# An antibody against a helix and loop of a DUF493 protein

A glutamine projects from a helix at the centre of this binding site, with an acidic patch on one side and a valine, a lysine and an arginine-bearing loop on the other. The target is a DUF493 domain-containing protein from Bacteroidota, and the binder is an antibody Fv. Nothing here is measured: all structures and effects on binding are computed predictions.

Target sequence: MFMQSPQSPFGNNEKLKFPLSYDLKIIVISGNNHDDNKAMCEQIFVKLNVRFSNWRQKESKKGKYTSYTVHVRIIDEMMMKQLYAELNSIPGIKMAI

Starting antibody: VH: QVQLVQSGGGVVQPGRSLKLSCLASGYNIKYNIINWVKQRPGRGLEWIGRIITGDADAHYNQDFKDRFTISRDKSKNTLYLQMNSLRPEDTAVYYCARYASSTASDWGQGTLVTVSS VL: DIQMTQSPSTLSASVGDRVTITCKASENIGYELSWYQQKPGKAPKLLIYGDYNLHTGVPSRFSGSGSGTDFTLTISSLQPDDFATYYCGQLFTEPRTFGQGTKVEVK

Modelled complex:
């Protein structure tokens, strides 16, 4: 699986200032337990020392995808690049924005 | 129902080793963060460390890192705490605990380790 | 390391009382605090995570509040099942650290 964010959380035209906090959206193919999906992401957050809170989820109208939203704090560009690279490596994740 | 079932405790002499087990049931430990926590009699909770079970990445409280090792066996869905060079102050109940996501936090029932002559 | 300081250490109360337990972090931890209940011979049980979110199955008489460094667990009307020791724990950074505990006992 590969995934590339189609857009940054703040737009591609601006240099991001760190540390920054925002709501990370993670789109997953439905079918797995919500706790398992969150645990897969949390392994990455903990490994990279990414602070996270306030998980939420919403299923698509047809039930094919589940959208998770989690608040994260990113301290620098290296952490951000590593975070998105690691999330892209998870089977079943379609997109991290 | 998610459960962590612990085993492997007992009475040992100072200087010896013990390996504690924590069997996970009701979920796949491949995607989990499992903590080990020590509680001495009449005392509070002390974090030993945790393992990220996906790649076996472990991080330890400095007080334990030279004597204790956390590991896992994905095929047996089991976590381990290897305790070496045991001392009387290691006498405690040891818990494994799943690091909480927003919807779950699970603790094993605890394993008593007694280190005495 | 972040020190977590609970008060009081022991609290005597009667069924029906409003009980308040405080927890102070040595540095700003945002909302990254959980509360646990522990009865003798049992493992700790998660009550509240992220400061104010009730864990599944926890009665609504339990609530958490605060942010930054000062946090409070409140039991609005103490029940017989609530006599136990309570711990706060921070999830902000490693090593994870816990308060020393607050024992709520029968008056």
């Amino acid at each position: 699986m590969f995934m590339q964010s189609p857009q940054s959380p703040f737009g591609n035209n601006e240099k991001l200032k760190f540390p920054l906090s925002y709501d990370l959206k993670i789109i997953v193919i439905s079918g797995n337990n919500h706790d398992d999906n969150k645990a897969m992401c949390e392994q990455i957050f903990v490994k990279l020392n990414v602070r996270f809170s306030n998980w939420r989820q919403k299923e698509s109208k047809k039930g094919k995808y589940t959208s998770y939203t989690v608040h994260v704090r990113i301290i620098d560009e290296m952490m951000m690049k590593q975070l998105y690279a690691e999330l892209n490596s998870i089977p079943g994740i379609k997109m991290a924005i | 129902q998610v459960q962590l079932v612990q085993s492997g405790g007992g009475v040992v002499q100072p200087g010896r080793s013990l390996k504690l087990s924590c069997l996970a049931s009701g979920y796949n430990i491949k995607y989990n963060i499992i903590n080990w926590v020590k509680q001495r009699p009449g005392r509070g909770l002390e974090w030993i460390g945790r393992i990220i079970t996906g790649d076996a990445d472990a991080h330890y409280n400095q007080d334990f890192k030279d004597r204790f090792t956390i590991s896992r066996d994905k095929s047996k869905n089991t976590l381990y705490l290897q305790m070496n060079s045991l001392r009387p102050e290691d006498t405690a109940v040891y818990y494994c605990a799943r690091y909480a996501s927003s919807t779950a936090s699970d603790w094993g029932q605890g394993t008593l380790v007694t280190v005495s002559s | 390391d972040i020190q977590m300081t609970q008060s009081p250490s022991t609290l005597s109360a009667s069924v029906g009382d409003r009980v308040t337990i405080t927890c102070k972090a040595s540095e700003n931890i945002g909302y990254e605090l959980s509360w646990y209940q522990q009865k003798p011979g049992k493992a700790p049980k998660l009550l509240i995570y992220g400061d104010y979110n009730l864990h599944t199955g926890v009665p609504s008489r339990f609530s958490g509040s605060g942010s930054g460094t000062d946090f409070t667990l409140t039991i609005s009307s103490l029940q017989p099942d609530d006599f136990a020791t309570y711990y706060c724990g921070q999830l902000f950074t490693e090593p994870r650290t816990f308060g020393q505990g607050t024992k709520v006992e029968v008056k």

Numbering runs sequentially along each chain. At the start, heavy-chain Tyr31, Ile33 and Ile52 cover the target helix from Ala39 to Lys47, and the backbone of heavy-chain Gly54 hydrogen-bonds to that central glutamine, Gln43. Salt bridges join heavy-chain Asp55 to target Lys47 and light-chain Glu32 to target Arg51. Each mutant is built on, and compared with, the best design so far.

## CDR-H1 and CDR-H3 along the helix

What happens on changing heavy-chain Ile33 to Thr?

Result: The mutant scores below the starting design. Ile33 rests against target Gln43 and Val46, whereas the threonine version cannot be placed reliably. In this setting, the smaller, more polar side chain may cover the helix less well.

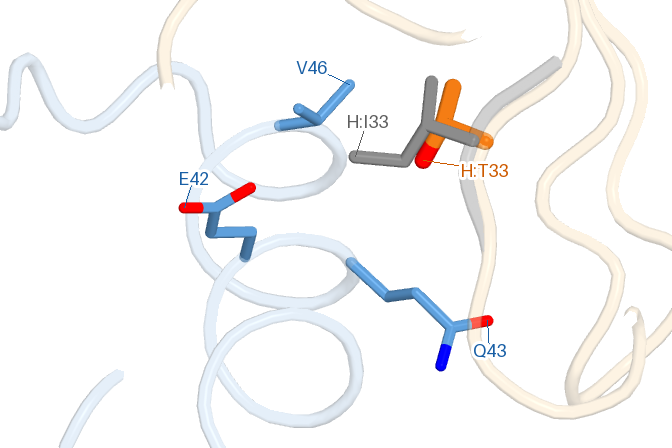
Heavy-chain Ile33 to Thr near target Glu42, Gln43 and Val46, with the old side chain gray, the new one orange and target residues blue. Only one of the repeated predictions is pictured each time, with dashes for its possible hydrogen bonds; some don't hold up in repeat predictions, and the text doesn't count them.

How does heavy-chain Tyr99 to Gln fare?

Result: The modelled interface deteriorates. Tyr99 only grazes target Val46, yet with glutamine the binding geometry is uncertain. The ring may support the shape of CDR-H3.

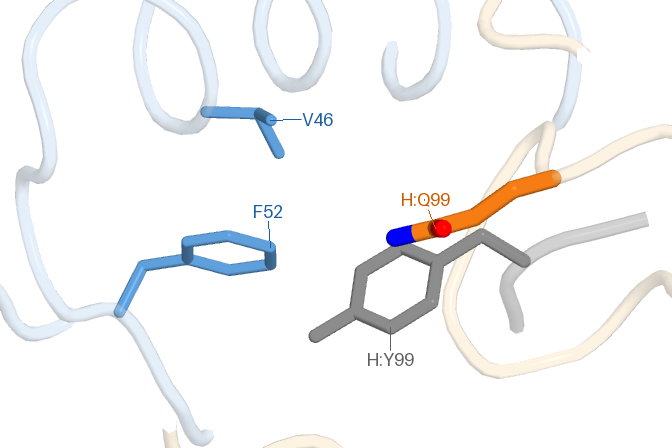
Heavy-chain Tyr99 to Gln, with target Val46 and Phe52.

What does heavy-chain Ala100 to Lys do?

Result: Predicted affinity is about unchanged, and alanine stays. Ala100 brushes target Glu42, while lysine reaches a salt bridge with target Asp35, and heavy-chain Tyr31 gains packing against target Gln43. The new charge pair may only just repay the cost of shedding water and ordering a flexible side chain.

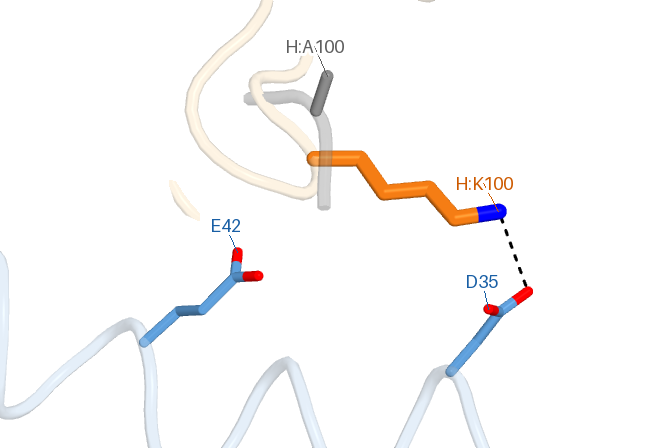
Heavy-chain Ala100 to Lys, with target Asp35 and Glu42.

What about heavy-chain Ser102 to Val together with Thr103 to Gln?

Result: The pair is expected to reduce affinity. Ser102 lightly touches target Glu42, Thr103 has no lasting contact, and the mutant has no dependable placement. Extra bulk could disturb the loop, but neither replacement can be singled out.

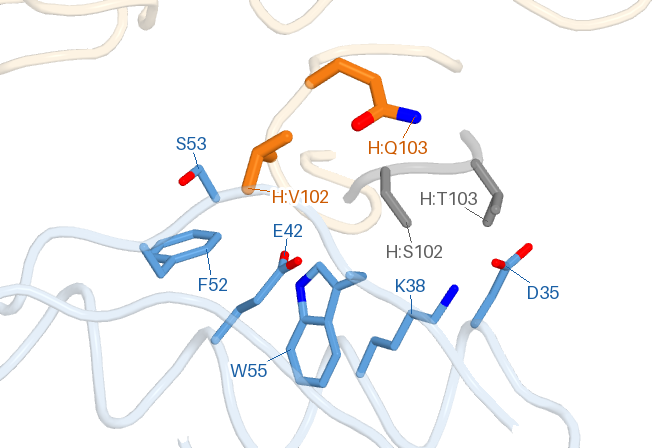
Heavy-chain Ser102 to Val and Thr103 to Gln, overlaid on the earlier pose near target Glu42, Phe52 and Trp55.

What if heavy-chain Asn32 to Tyr accompanies Ile33 to Thr?

Result: The modelled interface improves, and both replacements enter the best design so far. Asn32 only skims target Ala39 and Gln43, whereas tyrosine lies against Ala39 and hydrogen-bonds to target Asp36. Thr33 gives up isoleucine's packing and keeps a faint touch on Gln43. The backbones of heavy-chain Lys30 and Tyr31 gain hydrogen bonds to Gln43, and Tyr31 settles against Asp36.

Because Thr33 alone scores below the same parent, the gain points to Tyr32, probably through its longer reach. Whether tyrosine would do as well beside isoleucine is untested.

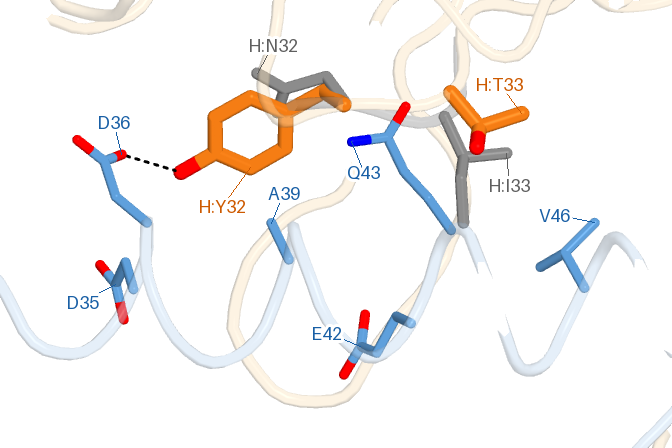
Heavy-chain Asn32 to Tyr and Ile33 to Thr, near target Asp36, Ala39, Gln43 and Val46.

## CDR-H2 at the end of the helix

How does the design respond to heavy-chain Asp57 to Glu?

Result: It scores far below the best design so far. Asp57 has only marginal contact with target Lys47, and the glutamate mutant has no well-defined binding position. The charge is the same, and the contacts do not explain so large a drop.

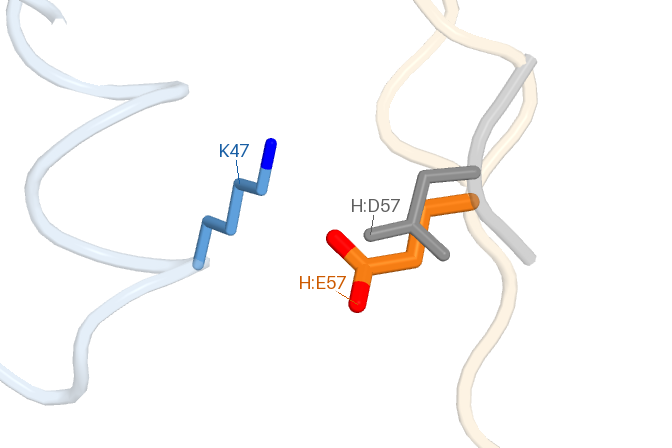
Heavy-chain Asp57 to Glu beside target Lys47.

What comes of heavy-chain Arg50 to Tyr with Gly54 to Ser?

Result: The modelled interface deteriorates sharply. Beforehand, Arg50 grazes target Val46 and the Gly54 backbone bonds to target Gln43; afterwards, the arrangement is unresolved. Glycine allows turns that serine resists, so backbone strain is plausible, though losing the arginine could matter as much.

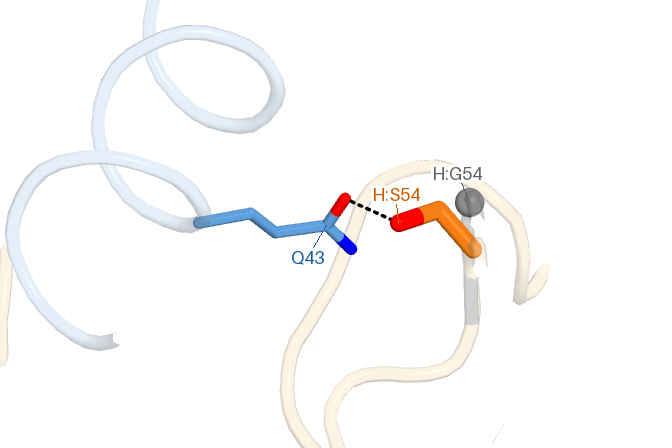
Heavy-chain Gly54 to Ser beside target Gln43.

## The light chain and the arginine loop

What is the effect of light-chain Gly30 to Ser plus Glu32 to Leu?

Result: The pair is expected to reduce affinity greatly. Gly30 makes no persistent contact, while Glu32 now lies against target Arg51. The mutant cannot be positioned with confidence. Removing a negative charge beside arginine may hurt, as may restricting the loop at the glycine.

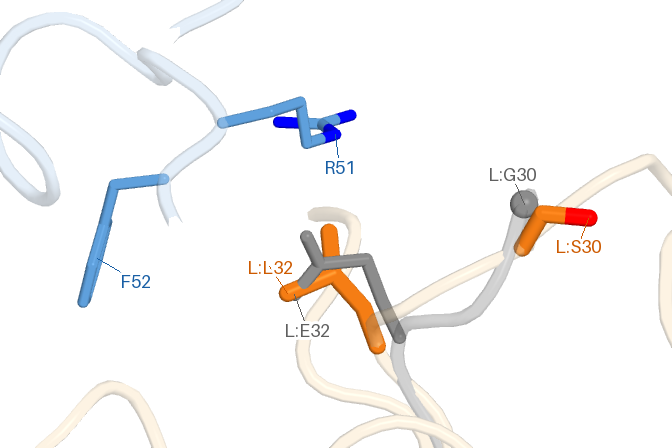
Light-chain Gly30 to Ser and Glu32 to Leu, overlaid on the earlier pose with target Arg51 and Phe52.

And light-chain Glu32 to Tyr with Thr93 to Tyr?

Result: This mutant also scores far below the best design so far. Thr93 has no stable contact to lose, and the new complex is too uncertain to read. Both light-chain mutants remove the glutamate beside target Arg51, which suggests it matters, although neither changes it alone.

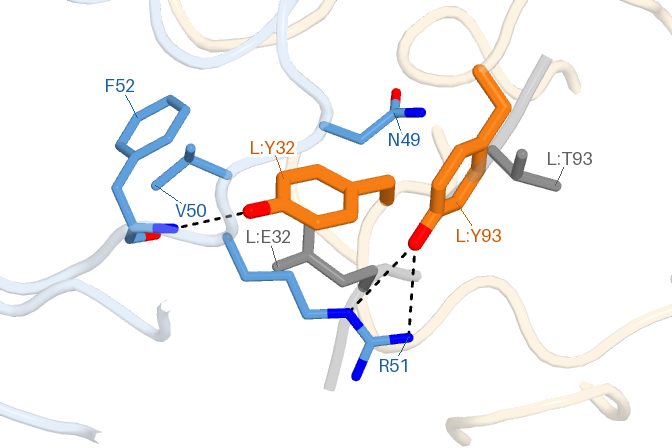
Light-chain Glu32 to Tyr and Thr93 to Tyr, with target Asn49, Val50, Arg51 and Phe52.

## Heavy-chain loops across the site

Where does heavy-chain Lys30 to Leu with Tyr32 to Phe lead?

Result: The modelled interface deteriorates severely. In the parent, the Lys30 backbone bonds to target Gln43, and Tyr32 engages target Asp36 and Ala39. No trustworthy pose emerges for the mutant. Phenylalanine lacks the hydroxyl that can bond to aspartate, a likely cost that cannot be separated from the effect of leucine.

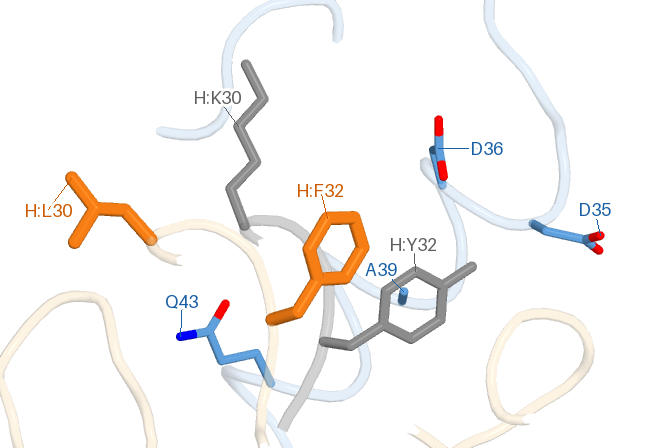
Heavy-chain Lys30 to Leu and Tyr32 to Phe, with target Asp35, Asp36, Ala39 and Gln43.

What follows from heavy-chain Ser102 to Gly with Ala104 to Leu?

Result: The pair is expected to enhance affinity greatly, and both replacements are kept. Ser102 at this stage skims target Trp55, while glycine lightly touches target Glu42 and Phe52. Neither residue at position 104 holds a target contact.

The larger changes lie elsewhere. Heavy-chain Tyr32 bonds to the backbone of target Asp35, and heavy-chain Arg50 and Tyr99 pack against target Val46 and Phe52 respectively, while light-chain Glu32 loses its packing on target Arg51. Together, the replacements may reshape CDR-H3 so that its neighbours sit better.

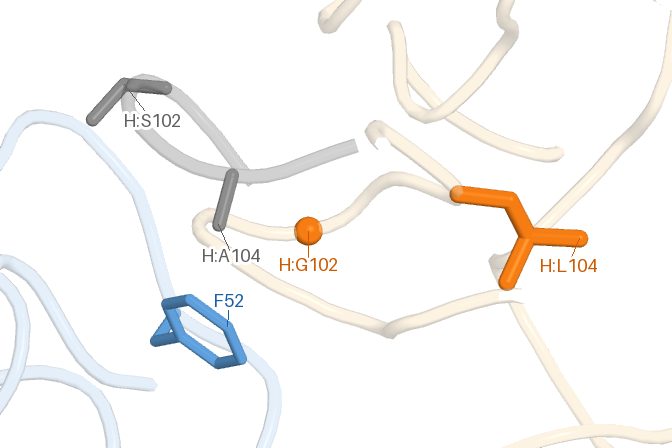
Heavy-chain Ser102 to Gly and Ala104 to Leu near target Phe52, with the old binder overlaid on the new pose.

## CDR-L3 and the charged rim

How does light-chain Phe92 to Gln turn out?

Result: It scores above the best design so far and is carried forward. Phe92 lies against target Arg51 and bonds to it through the backbone. Glutamine packs against both Arg51 and target Phe52, and hydrogen-bonds to the Phe52 backbone. Its amide probably suits a loop with exposed peptide groups.

Light-chain Glu27 also gains a salt bridge to Arg51, and heavy-chain Asn28 packs against and bonds to target Asp36. Heavy-chain Thr53 loses a backbone bond to target Gln43.

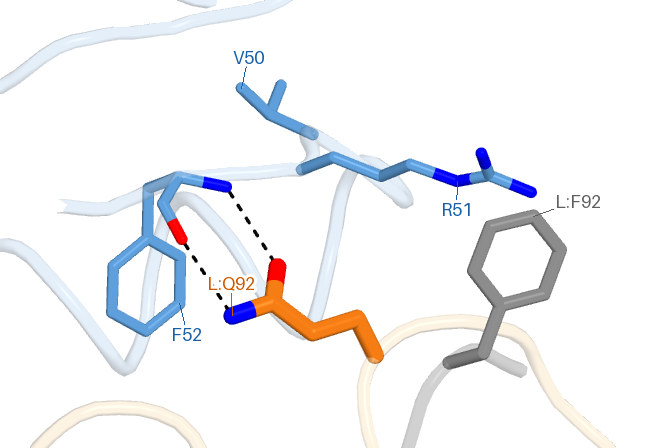
Light-chain Phe92 to Gln, with target Val50, Arg51 and Phe52.

What does heavy-chain Asp55 to Glu bring?

Result: The mutant scores about level, so aspartate stays. Either acid forms the salt bridge to target Lys47. The longer glutamate also approaches the like charge of target Glu86, and heavy-chain Asn28 loses its hold on target Asp36, with little net effect.

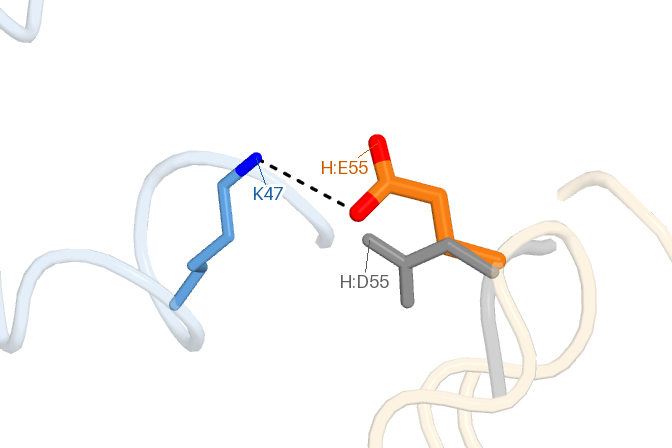
Heavy-chain Asp55 to Glu beside target Lys47.

What if heavy-chain Asp57 to Glu is paired with light-chain Gly30 to Asp?

Result: The modelled interface deteriorates steeply. Asp57 still only brushes target Lys47, Gly30 has no regular partner, and the mutant's placement is unclear. Glu57 fares similarly alone in an earlier design, so it may be enough to explain the drop.

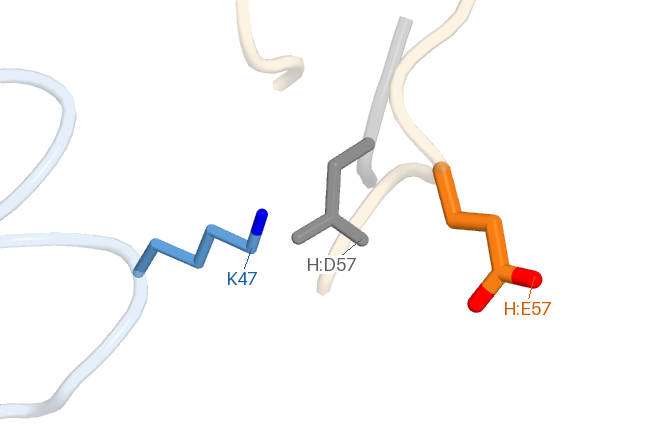
Heavy-chain Asp57 to Glu, overlaid on the earlier pose beside target Lys47.

How does light-chain Glu94 to Ser compare?

Result: Expected affinity hardly moves, and glutamate is retained. Its glancing contacts with target Val46 and Asn49 disappear with serine. Target Arg51 loses its links to light-chain Glu27 and Thr93 but bonds to the backbone of light-chain Ile29, which may compensate.

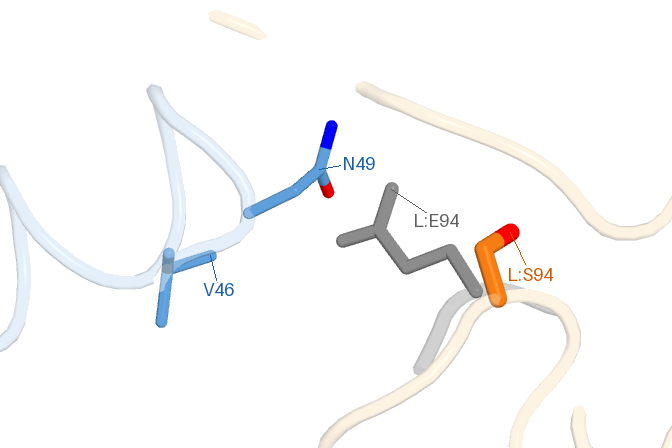
Light-chain Glu94 to Ser, with target Val46 and Asn49.

## Around the central glutamine

What happens with heavy-chain Tyr31 to Ala?

Result: It scores on a par with the best design so far, which keeps tyrosine. Packing against target Asp36 and Met40 goes, as does the bond from heavy-chain Asn28 to Asp36. Alanine preserves the backbone bond to target Gln43, however, and heavy-chain Thr53 regains its own. The ring appears dispensable despite its contacts.

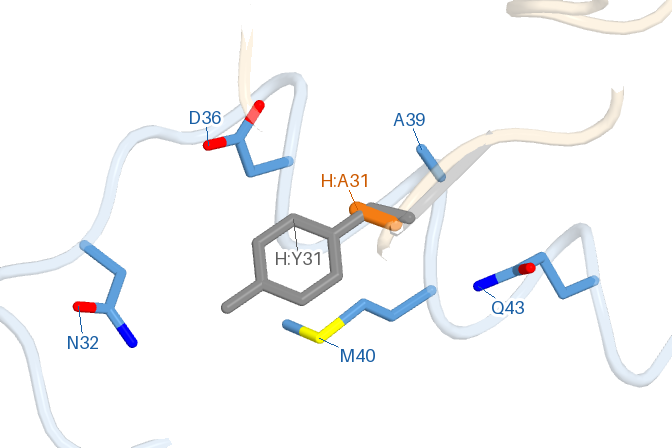
Heavy-chain Tyr31 to Ala, near target Asp36, Ala39, Met40 and Gln43.

And heavy-chain Thr33 to Ser combined with Thr53 to Ala?

Result: The pair is expected to reduce affinity greatly, so both threonines stay. Each position just touches target Gln43 before and after. Yet heavy-chain Arg50 and Ile52 lose their packing on target Val46, and heavy-chain Gly54 loses its bond to Gln43. One or both branched side chains may brace these neighbours.

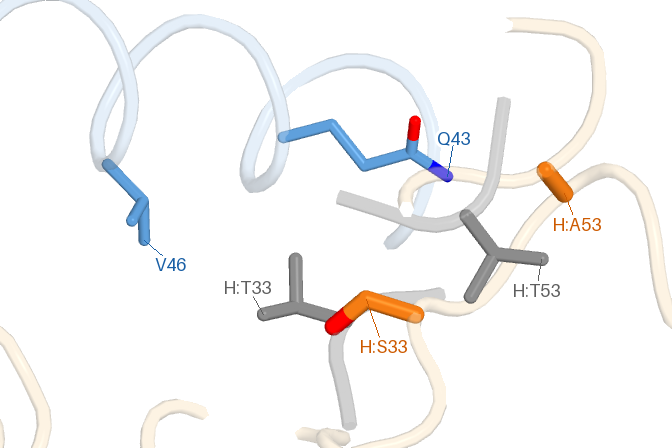
Heavy-chain Thr33 to Ser and Thr53 to Ala, with target Gln43 and Val46.

## The whole interface

The best design overall scores far above the start, and its complex is predicted with confidence. It carries heavy-chain Asn32 to Tyr, Ile33 to Thr, Ser102 to Gly and Ala104 to Leu, plus light-chain Phe92 to Gln.

Final antibody: VH: QVQLVQSGGGVVQPGRSLKLSCLASGYNIKYYTINWVKQRPGRGLEWIGRIITGDADAHYNQDFKDRFTISRDKSKNTLYLQMNSLRPEDTAVYYCARYASGTLSDWGQGTLVTVSS VL: DIQMTQSPSTLSASVGDRVTITCKASENIGYELSWYQQKPGKAPKLLIYGDYNLHTGVPSRFSGSGSGTDFTLTISSLQPDDFATYYCGQLQTEPRTFGQGTKVEVK

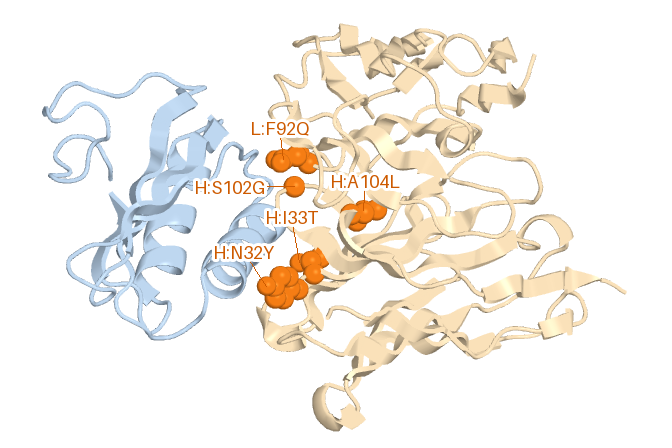
The final complex, with the target pale blue, the binder pale orange and side chains that differ from the start as orange spheres.

Along the helix, the predictions favor a ring with a hydrogen-bond donor at heavy-chain position 32, covering target Ala39 and reaching Asp36. Target Gln43 is held by the backbones of heavy-chain residues 30, 31 and 54, so loop shape seems to count there. Heavy-chain Arg50, Ile52 and Tyr99 supply bulky packing around target Val46, and either acid at heavy-chain 55 suits target Lys47. In CDR-H3, Gly102 and Leu104 are favored as a pair.

At the target's loop, the predictions favor polar light-chain partners: Gln92 for the Phe52 backbone, Glu32 for Ser53, and an adaptable set of contacts around Arg51.

They argue against glutamate at heavy-chain 57 and glutamine at heavy-chain 99. Paired replacements also counsel caution about trimming heavy-chain Thr33 and Thr53, altering heavy-chain Arg50 and Gly54, enlarging heavy-chain 102 and 103, removing the heavy-chain Tyr32 hydroxyl, or putting a bulky neutral residue at light-chain 32. Avoid judging a position by its own contacts alone: some of the largest predicted shifts follow changes to residues that scarcely meet the target.